A binder at this site on a TraB/GumN family protein from Alphaproteobacteria had to cover a broad spread of aliphatic and aromatic side chains while accommodating the glutamines, histidines and charged residues among them. Burying nonpolar surface is generally favorable, but polar groups that lose their water need new partners.

Target sequence: MKPFKMLAGGIIAATLLVGTASADPTLWHIQDEDSDIYVFGTVHILRPGIEWQTEEVMSAFDAADTVYFEAPVNDPAQASSMQQAVLANAMNPAGVTLSSLVSEETWALIEEFAPQVGFSAAQLESLRPWIATVQLSVGFIVASGYNPESGVEATLWPMANDAGKTLAYFETVQEQIGFFADLPQDVEVRLLEETMAEFEASPDQIDTLVTSWANGDQAAIDAVMNGQMRADAPEVHDVIIVQRNQRWVEEIENILDGSGTVFIAVGSGHLPGEQGVISLLRDRGIEISGP

Starting minibinder, 91 residues: MDDFDARNSFFLFYFYRDGDDVVMVVKGRDGREVVYVLDEDGDFVVYVGREDDDDDLEEVYFDELDDDEEEFAEEAYRFSIQVFFAFRLLI

A model of the two together, with the target as the first chain:
Amino acid sequence: MKPFKMLAGGIIAATLLVGTASADPTLWHIQDEDSDIYVFGTVHILRPGIEWQTEEVMSAFDAADTVYFEAPVNDPAQASSMQQAVLANAMNPAGVTLSSLVSEETWALIEEFAPQVGFSAAQLESLRPWIATVQLSVGFIVASGYNPESGVEATLWPMANDAGKTLAYFETVQEQIGFFADLPQDVEVRLLEETMAEFEASPDQIDTLVTSWANGDQAAIDAVMNGQMRADAPEVHDVIIVQRNQRWVEEIENILDGSGTVFIAVGSGHLPGEQGVISLLRDRGIEISGP
Amino acid sequence: MDDFDARNSFFLFYFYRDGDDVVMVVKGRDGREVVYVLDEDGDFVVYVGREDDDDDLEEVYFDELDDDEEEFAEEAYRFSIQVFFAFRLLI
Repeated sequence: MKPFKMLAGGIIAATLLVGTASADPTLWHIQDEDSDIYVFGTVHILRPGIEWQTEEVMSAFDAADTVYFEAPVNDPAQASSMQQAVLANAMNPAGVTLSSLVSEETWALIEEFAPQVGFSAAQLESLRPWIATVQLSVGFIVASGYNPESGVEATLWPMANDAGKTLAYFETVQEQIGFFADLPQDVEVRLLEETMAEFEASPDQIDTLVTSWANGDQAAIDAVMNGQMRADAPEVHDVIIVQRNQRWVEEIENILDGSGTVFIAVGSGHLPGEQGVISLLRDRGIEISGP
Repeated sequence: MDDFDARNSFFLFYFYRDGDDVVMVVKGRDGREVVYVLDEDGDFVVYVGREDDDDDLEEVYFDELDDDEEEFAEEAYRFSIQVFFAFRLLI
């Protein structure tokens, strides 16, 4: 238990409880004469039993003719091609070790952390930094008590498919893998080093994200998901968030030019902030209901 | 997901090199595992079986799995992929 006294005052606790009582995961709505577009920020991994399927969200989802996800990562037909793309991009060149690529400080964190989540540091030596980041992140997530079967997309994708809705995507599986696999090596290394520093500094960061999401707190979501990366690794943030958001906004404009009801489910880190999808759409003169 | 038993939940995946082959293993808590291999020629092979029983592990191509093996491999894939893109791709 961390010895932290900032919340000792009853006034601060009462304020937080009022905000929590009114909170639902945020749903935005864009409407014109012949289109309804709902935008829902997701978390891809949840604890079992979090009640996020509110009447508002599920009514919008049920009404949609088309559901957009980031990429077809929940589609079983993509399994073989996705696994092959990951494996093809997983290894350092022969003779290159992960420990030779990272700082001594980062390697010490890996040596300490990896055994706690079921890996040896030696096992990671042949892996490219982005794959090591994924493998260690999975360990961190599972150790934090999270289960992918409870994630928002893992729930919504089968529901949309079983209901016969049109399934659409902003990106391919290959594109999503490419955002990491095609990083310059120094940026790829920076990703791993910043991730390990975050694990050490903020062991409860996933709980903070999920709580902020469940409360609809867009500023808190932006701070947790984007704040440190924007400050400390802006090159990574640009590739993973900013450039993707700009492309998605163009596609959302095309959807709006069409007709019908569309439900868009994308990771919550893409939505808040000046470079988030919502602000970018508003900057183009699109009226959007929601924060 | 109705078929998942807490004892059958997946809990670990990892990668390693076996010579020039690249290997990914997904382990279930009940001792079952799926092993994905990309060999140096680009051929993709899936093994399904149990960690503690060498006779239970068979070399199969993905399209040669029986229905029960295929379902287990698909569940292992969904686990690995949904968690695989954790902080930076999926959150």

All structures and outcomes here were computed rather than measured, and real binding may differ. The starting binder met the target through its strands and a helix. Each mutant was built on and compared with the template, the best design up to that point.

The first mutation, A86I, enlarged a helix residue that only grazed target Ile45 and Ile141. Predicted affinity was essentially unchanged. Ile86 packed against both, as well as target His44 and Pro148, but the added contact brought no evident benefit and was not kept.

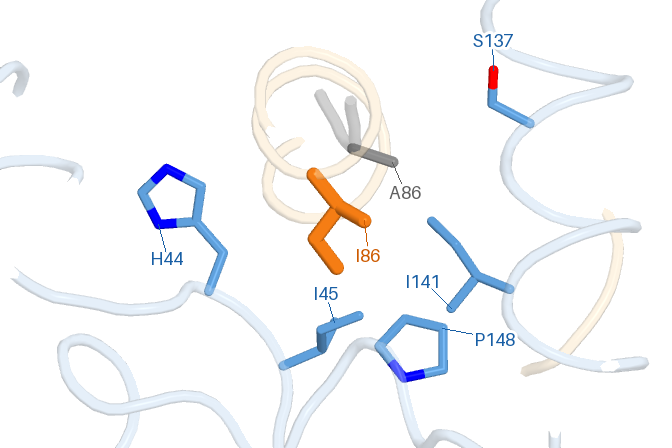
A86I near target His44, Ile45, Ile141 and Pro148, with the old side chain gray, the new one orange and target residues blue. Only one of the repeated predictions is pictured each time, with dashes for its possible hydrogen bonds; only those that persist from model to model count as bonds in the text.

In F15I/L90F/I91A, binder Phe15 on the first strand had lain against target Val86, Leu87, Ala90, Leu127 and Ile131, while Leu90 and Ile91 at the binder's end made little contact. Predicted affinity held level, and the template stayed. Ile15 retained most of that packing and the backbone hydrogen bond to target Gln135, and Phe90 reached target His44 and Phe180. Small gains and losses may have cancelled.

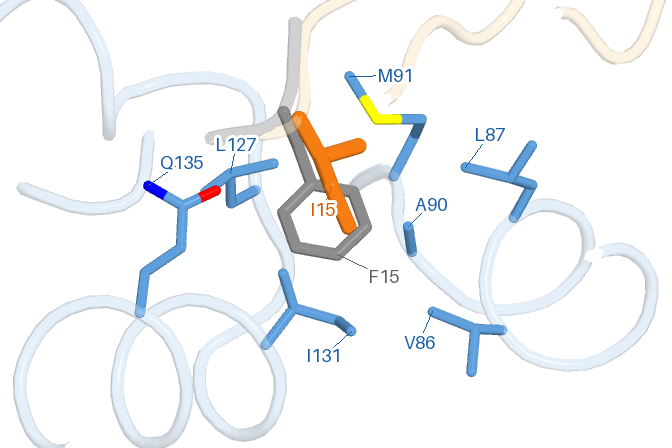
F15I among target Val86, Leu87, Leu127, Ile131 and Gln135.

F84I removed a ring on the helix that contacted target Val86, Trp130 and Val134. This made little difference to predicted affinity and was not adopted. Ile84 still met both valines, suggesting that a smaller hydrophobic residue could serve without reaching the tryptophan.

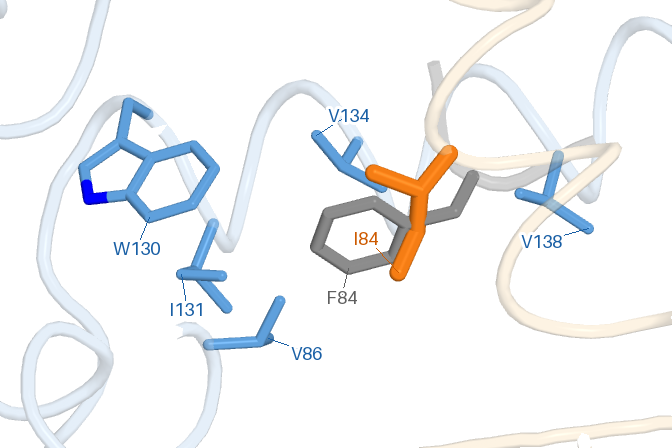
F84I beside target Val86, Trp130 and Val134.

L12I altered a first-strand residue resting on target Phe119. Predicted affinity stayed about the same, so leucine remained. Isoleucine rested on the same ring, which apparently tolerated either branching pattern.

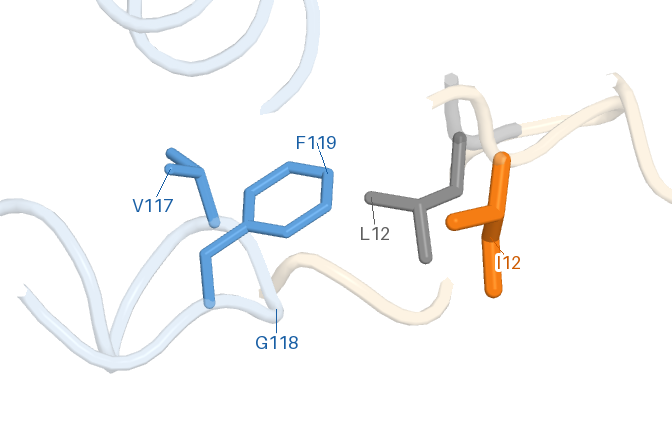
L12I next to target Val117 and Phe119.

I81M replaced a helix residue packed against target Val73 and Met82. Predicted affinity rose, and this mutant became the template. Met81 kept only the contact with target Met82, but binder Tyr77 gained a hydrogen bond to the backbone of target Val73, and binder Glu74 met target Pro76. The flexible, unbranched side chain may have let the neighboring helix turns settle more favorably.

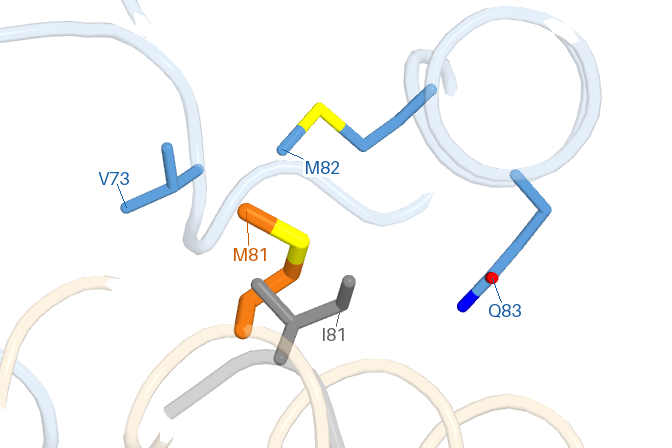
I81M with target Val73, Met82 and Gln83.

L38M/F84K/R88F changed Leu38, which touched target Leu87 and Ala88 from the third strand, Phe84 in its hydrophobic patch, and Arg88, which brushed target Ile240 from the helix. Predicted affinity fell sharply, and the mutant was discarded. The binder shifted, leaving Met38 on target Leu87, Lys84 on target Val86 and Phe88 on target Phe180. Placing a lysine charge among nonpolar residues was a plausible cause, although it was not tested alone.

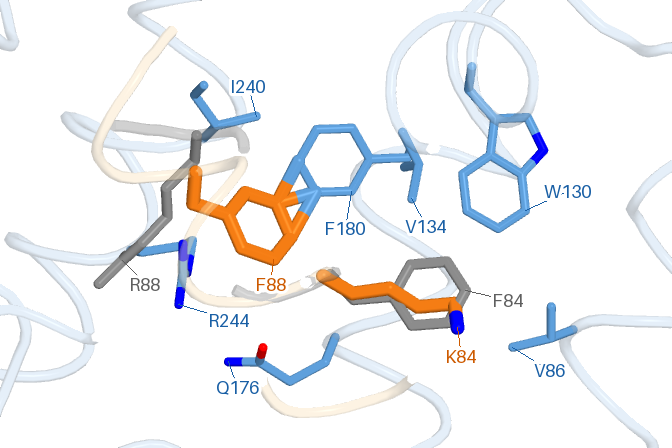
R88F and F84K near target Val86, Trp130, Val134 and Phe180.

Y36A truncated a third-strand tyrosine that lay against target Gln83. The result was a fall in predicted affinity, so tyrosine was retained. Alanine scarcely reached the glutamine, which also lost its hydrogen bond with binder Ser80. The ring probably helped hold that polar side chain in place.

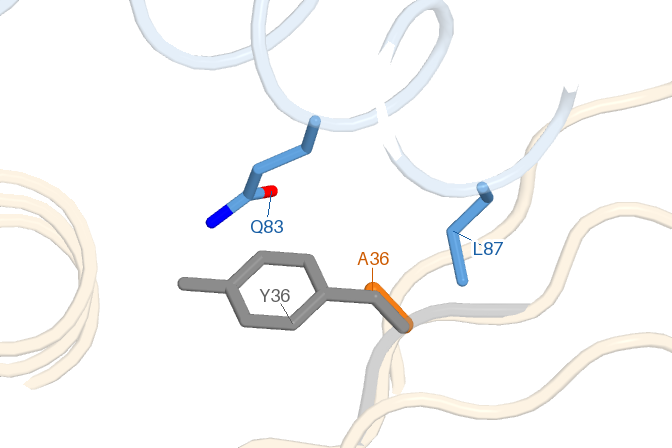
Y36A facing target Gln83 and Leu87.

R78I/L89A/L90F changed helix positions where Arg78 skimmed target Asn74 and Pro76 and neither leucine had a stable partner. Predicted affinity rose, and all three mutations joined I81M in the template. Ile78 packed against target Asn74, Ala89 lightly touched target Met225, and Phe90 lay against target Ile141, Gln205 and Ile206. Binder Arg7 and Ser9 also engaged target Glu149. The new aromatic packing may have helped, but L90F had earlier appeared with different contacts and no net gain, so no single mutation could be credited.

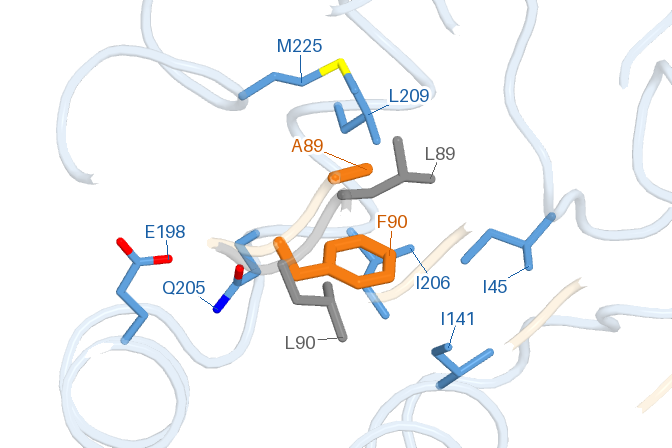
L90F and L89A near target Ile141, Gln205, Ile206 and Met225.

F4L/Q82R/R88F replaced Phe4, a loop residue loosely touching target Arg47, Ser150 and Thr155, and Gln82, which contacted target Pro148. Binder Arg88 by now formed a salt bridge with target Glu70, hydrogen-bonded to target His44 and lay on target Phe180, though near the like charge of target Arg244. Predicted affinity fell, and the template was kept. Leu4 had no lasting contact, Arg82 hydrogen-bonded to target Asn74, and Phe88 preserved only the packing. Losing the polar bonds of Arg88 may have mattered, but the other mutations could have contributed.

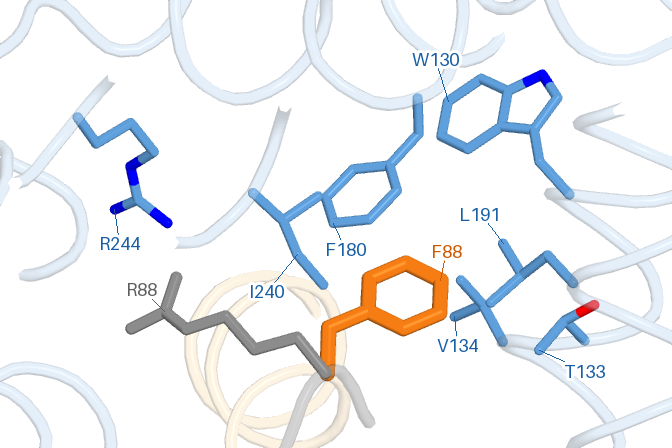
R88F among target Phe180, Ile240 and Arg244.

F44L exchanged a fourth-strand ring spanning target Ser80, Gln83, Gln84 and Leu87. Predicted affinity dropped, and the mutation was set aside. Leucine only grazed those residues, suggesting that covering this helical surface took a broad, flat side chain.

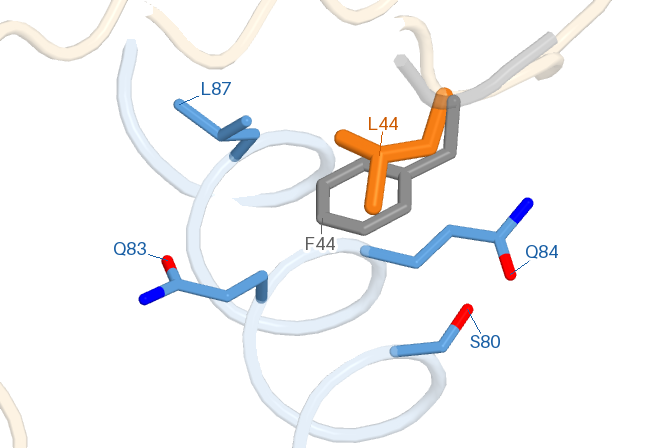
F44L against target Ser80, Gln83, Gln84 and Leu87.

M24N put an amide on the second strand, where methionine lightly touched target Gln83 and Leu87. The mutant fell below the template in predicted affinity. Asn24 made similarly faint contacts, so these did not explain the result. Binder Phe13 and Tyr77 lost contacts elsewhere, hinting at an indirect effect.

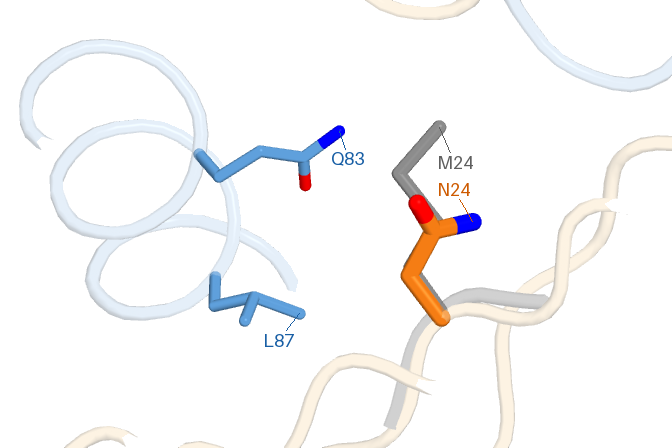
M24N near target Gln83 and Leu87.

F87A removed a helix ring set among target Thr133, Val134, Phe180 and Leu191. Predicted affinity declined, and phenylalanine stayed. Alanine reached only target Val134, probably leaving a largely hydrophobic pocket underfilled.

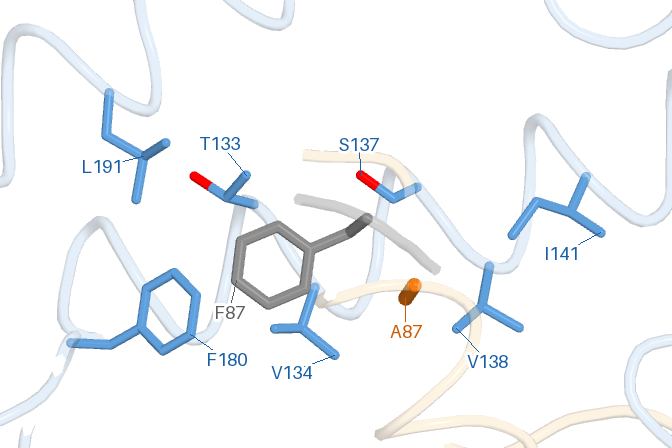
F87A with target Thr133, Val134, Phe180 and Leu191.

D5R/F11L/V23P changed residues with marginal contacts: Asp5 in a loop near target Ser150, Phe11 on the first strand near target Val138 and Val142, and Val23 on the second near target Leu87. Predicted affinity fell steeply, and the mutant was dropped. It could not be placed reliably on the target, so its contacts were unknown. Proline lacks a backbone amide hydrogen and may have disrupted the sheet, though its effect was not isolated.

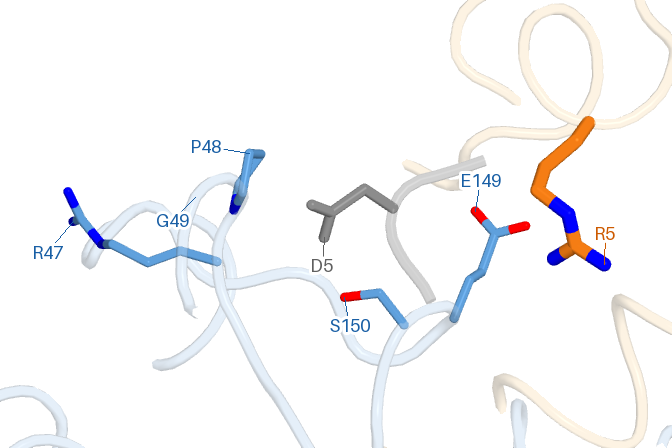
D5R, with the mutant overlaid on the template's pose, near target Arg47, Glu149 and Ser150.

L12G deleted the side chain resting on target Phe119. Predicted affinity went down, leaving the template unchanged. Glycine lost that contact and only brushed target Val138. Since isoleucine had been tolerated, the position likely needed nonpolar bulk, a residue that steadied the strand, or both.

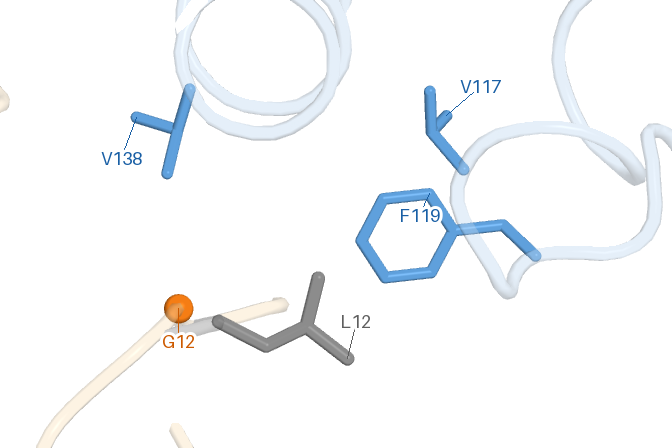
L12G beside target Val117, Phe119 and Val138.

Y77M replaced the helix tyrosine that packed against target Val73, Pro76, Ala79, Met82 and Gln83 and hydrogen-bonded to that valine's backbone. Predicted affinity fell, and the mutation was not kept. Met77 contacted target Ala79, Ser80 and Gln83, but apparently could not substitute for the ring and its hydroxyl.

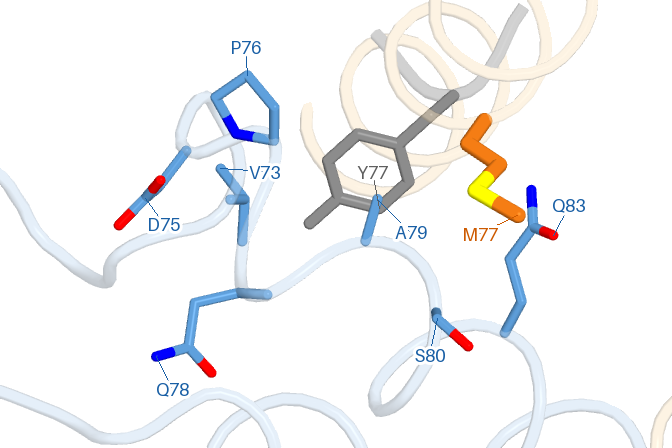
Y77M among target Val73, Pro76, Ala79, Ser80 and Gln83.

The best design overall carried R78I/I81M/L89A/L90F. Its predicted affinity exceeded that of the starting binder, and its interface was modelled with confidence.

Final sequence: MDDFDARNSFFLFYFYRDGDDVVMVVKGRDGREVVYVLDEDGDFVVYVGREDDDDDLEEVYFDELDDDEEEFAEEAYIFSMQVFFAFRAFI

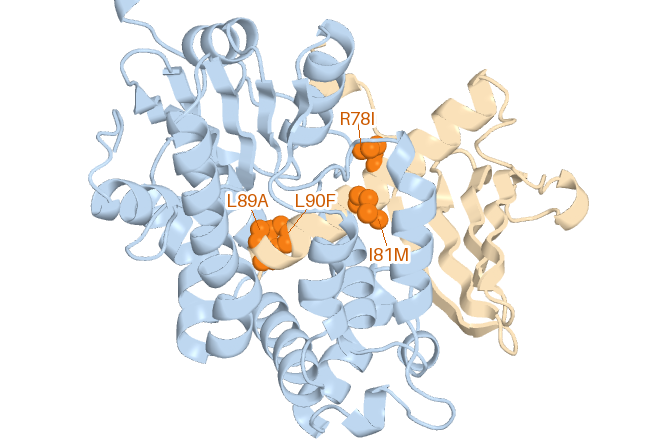
The final complex, with the target pale blue, the binder pale orange and side chains that differ from the start as orange spheres.

For this target, the predictions favored aromatic residues on both the binder's sheet and its helix: Tyr36 and Phe44 over the helix bearing target Gln83, Tyr77 bonded to the backbone of target Val73, and Phe87 in the pocket by target Phe180. They also favored methionine at binder positions 24 and 81 and, as a group, Ile78, Ala89 and Phe90. Binder positions 12, 15 and 84 faced hydrophobic patches and tolerated isoleucine, while Arg88 paired with target Glu70, though its separate value was untested. The changes to avoid were shrinking or removing the four key rings, glycine at position 12 and asparagine at position 24, and, less certainly, a charge at position 84 or proline within a strand.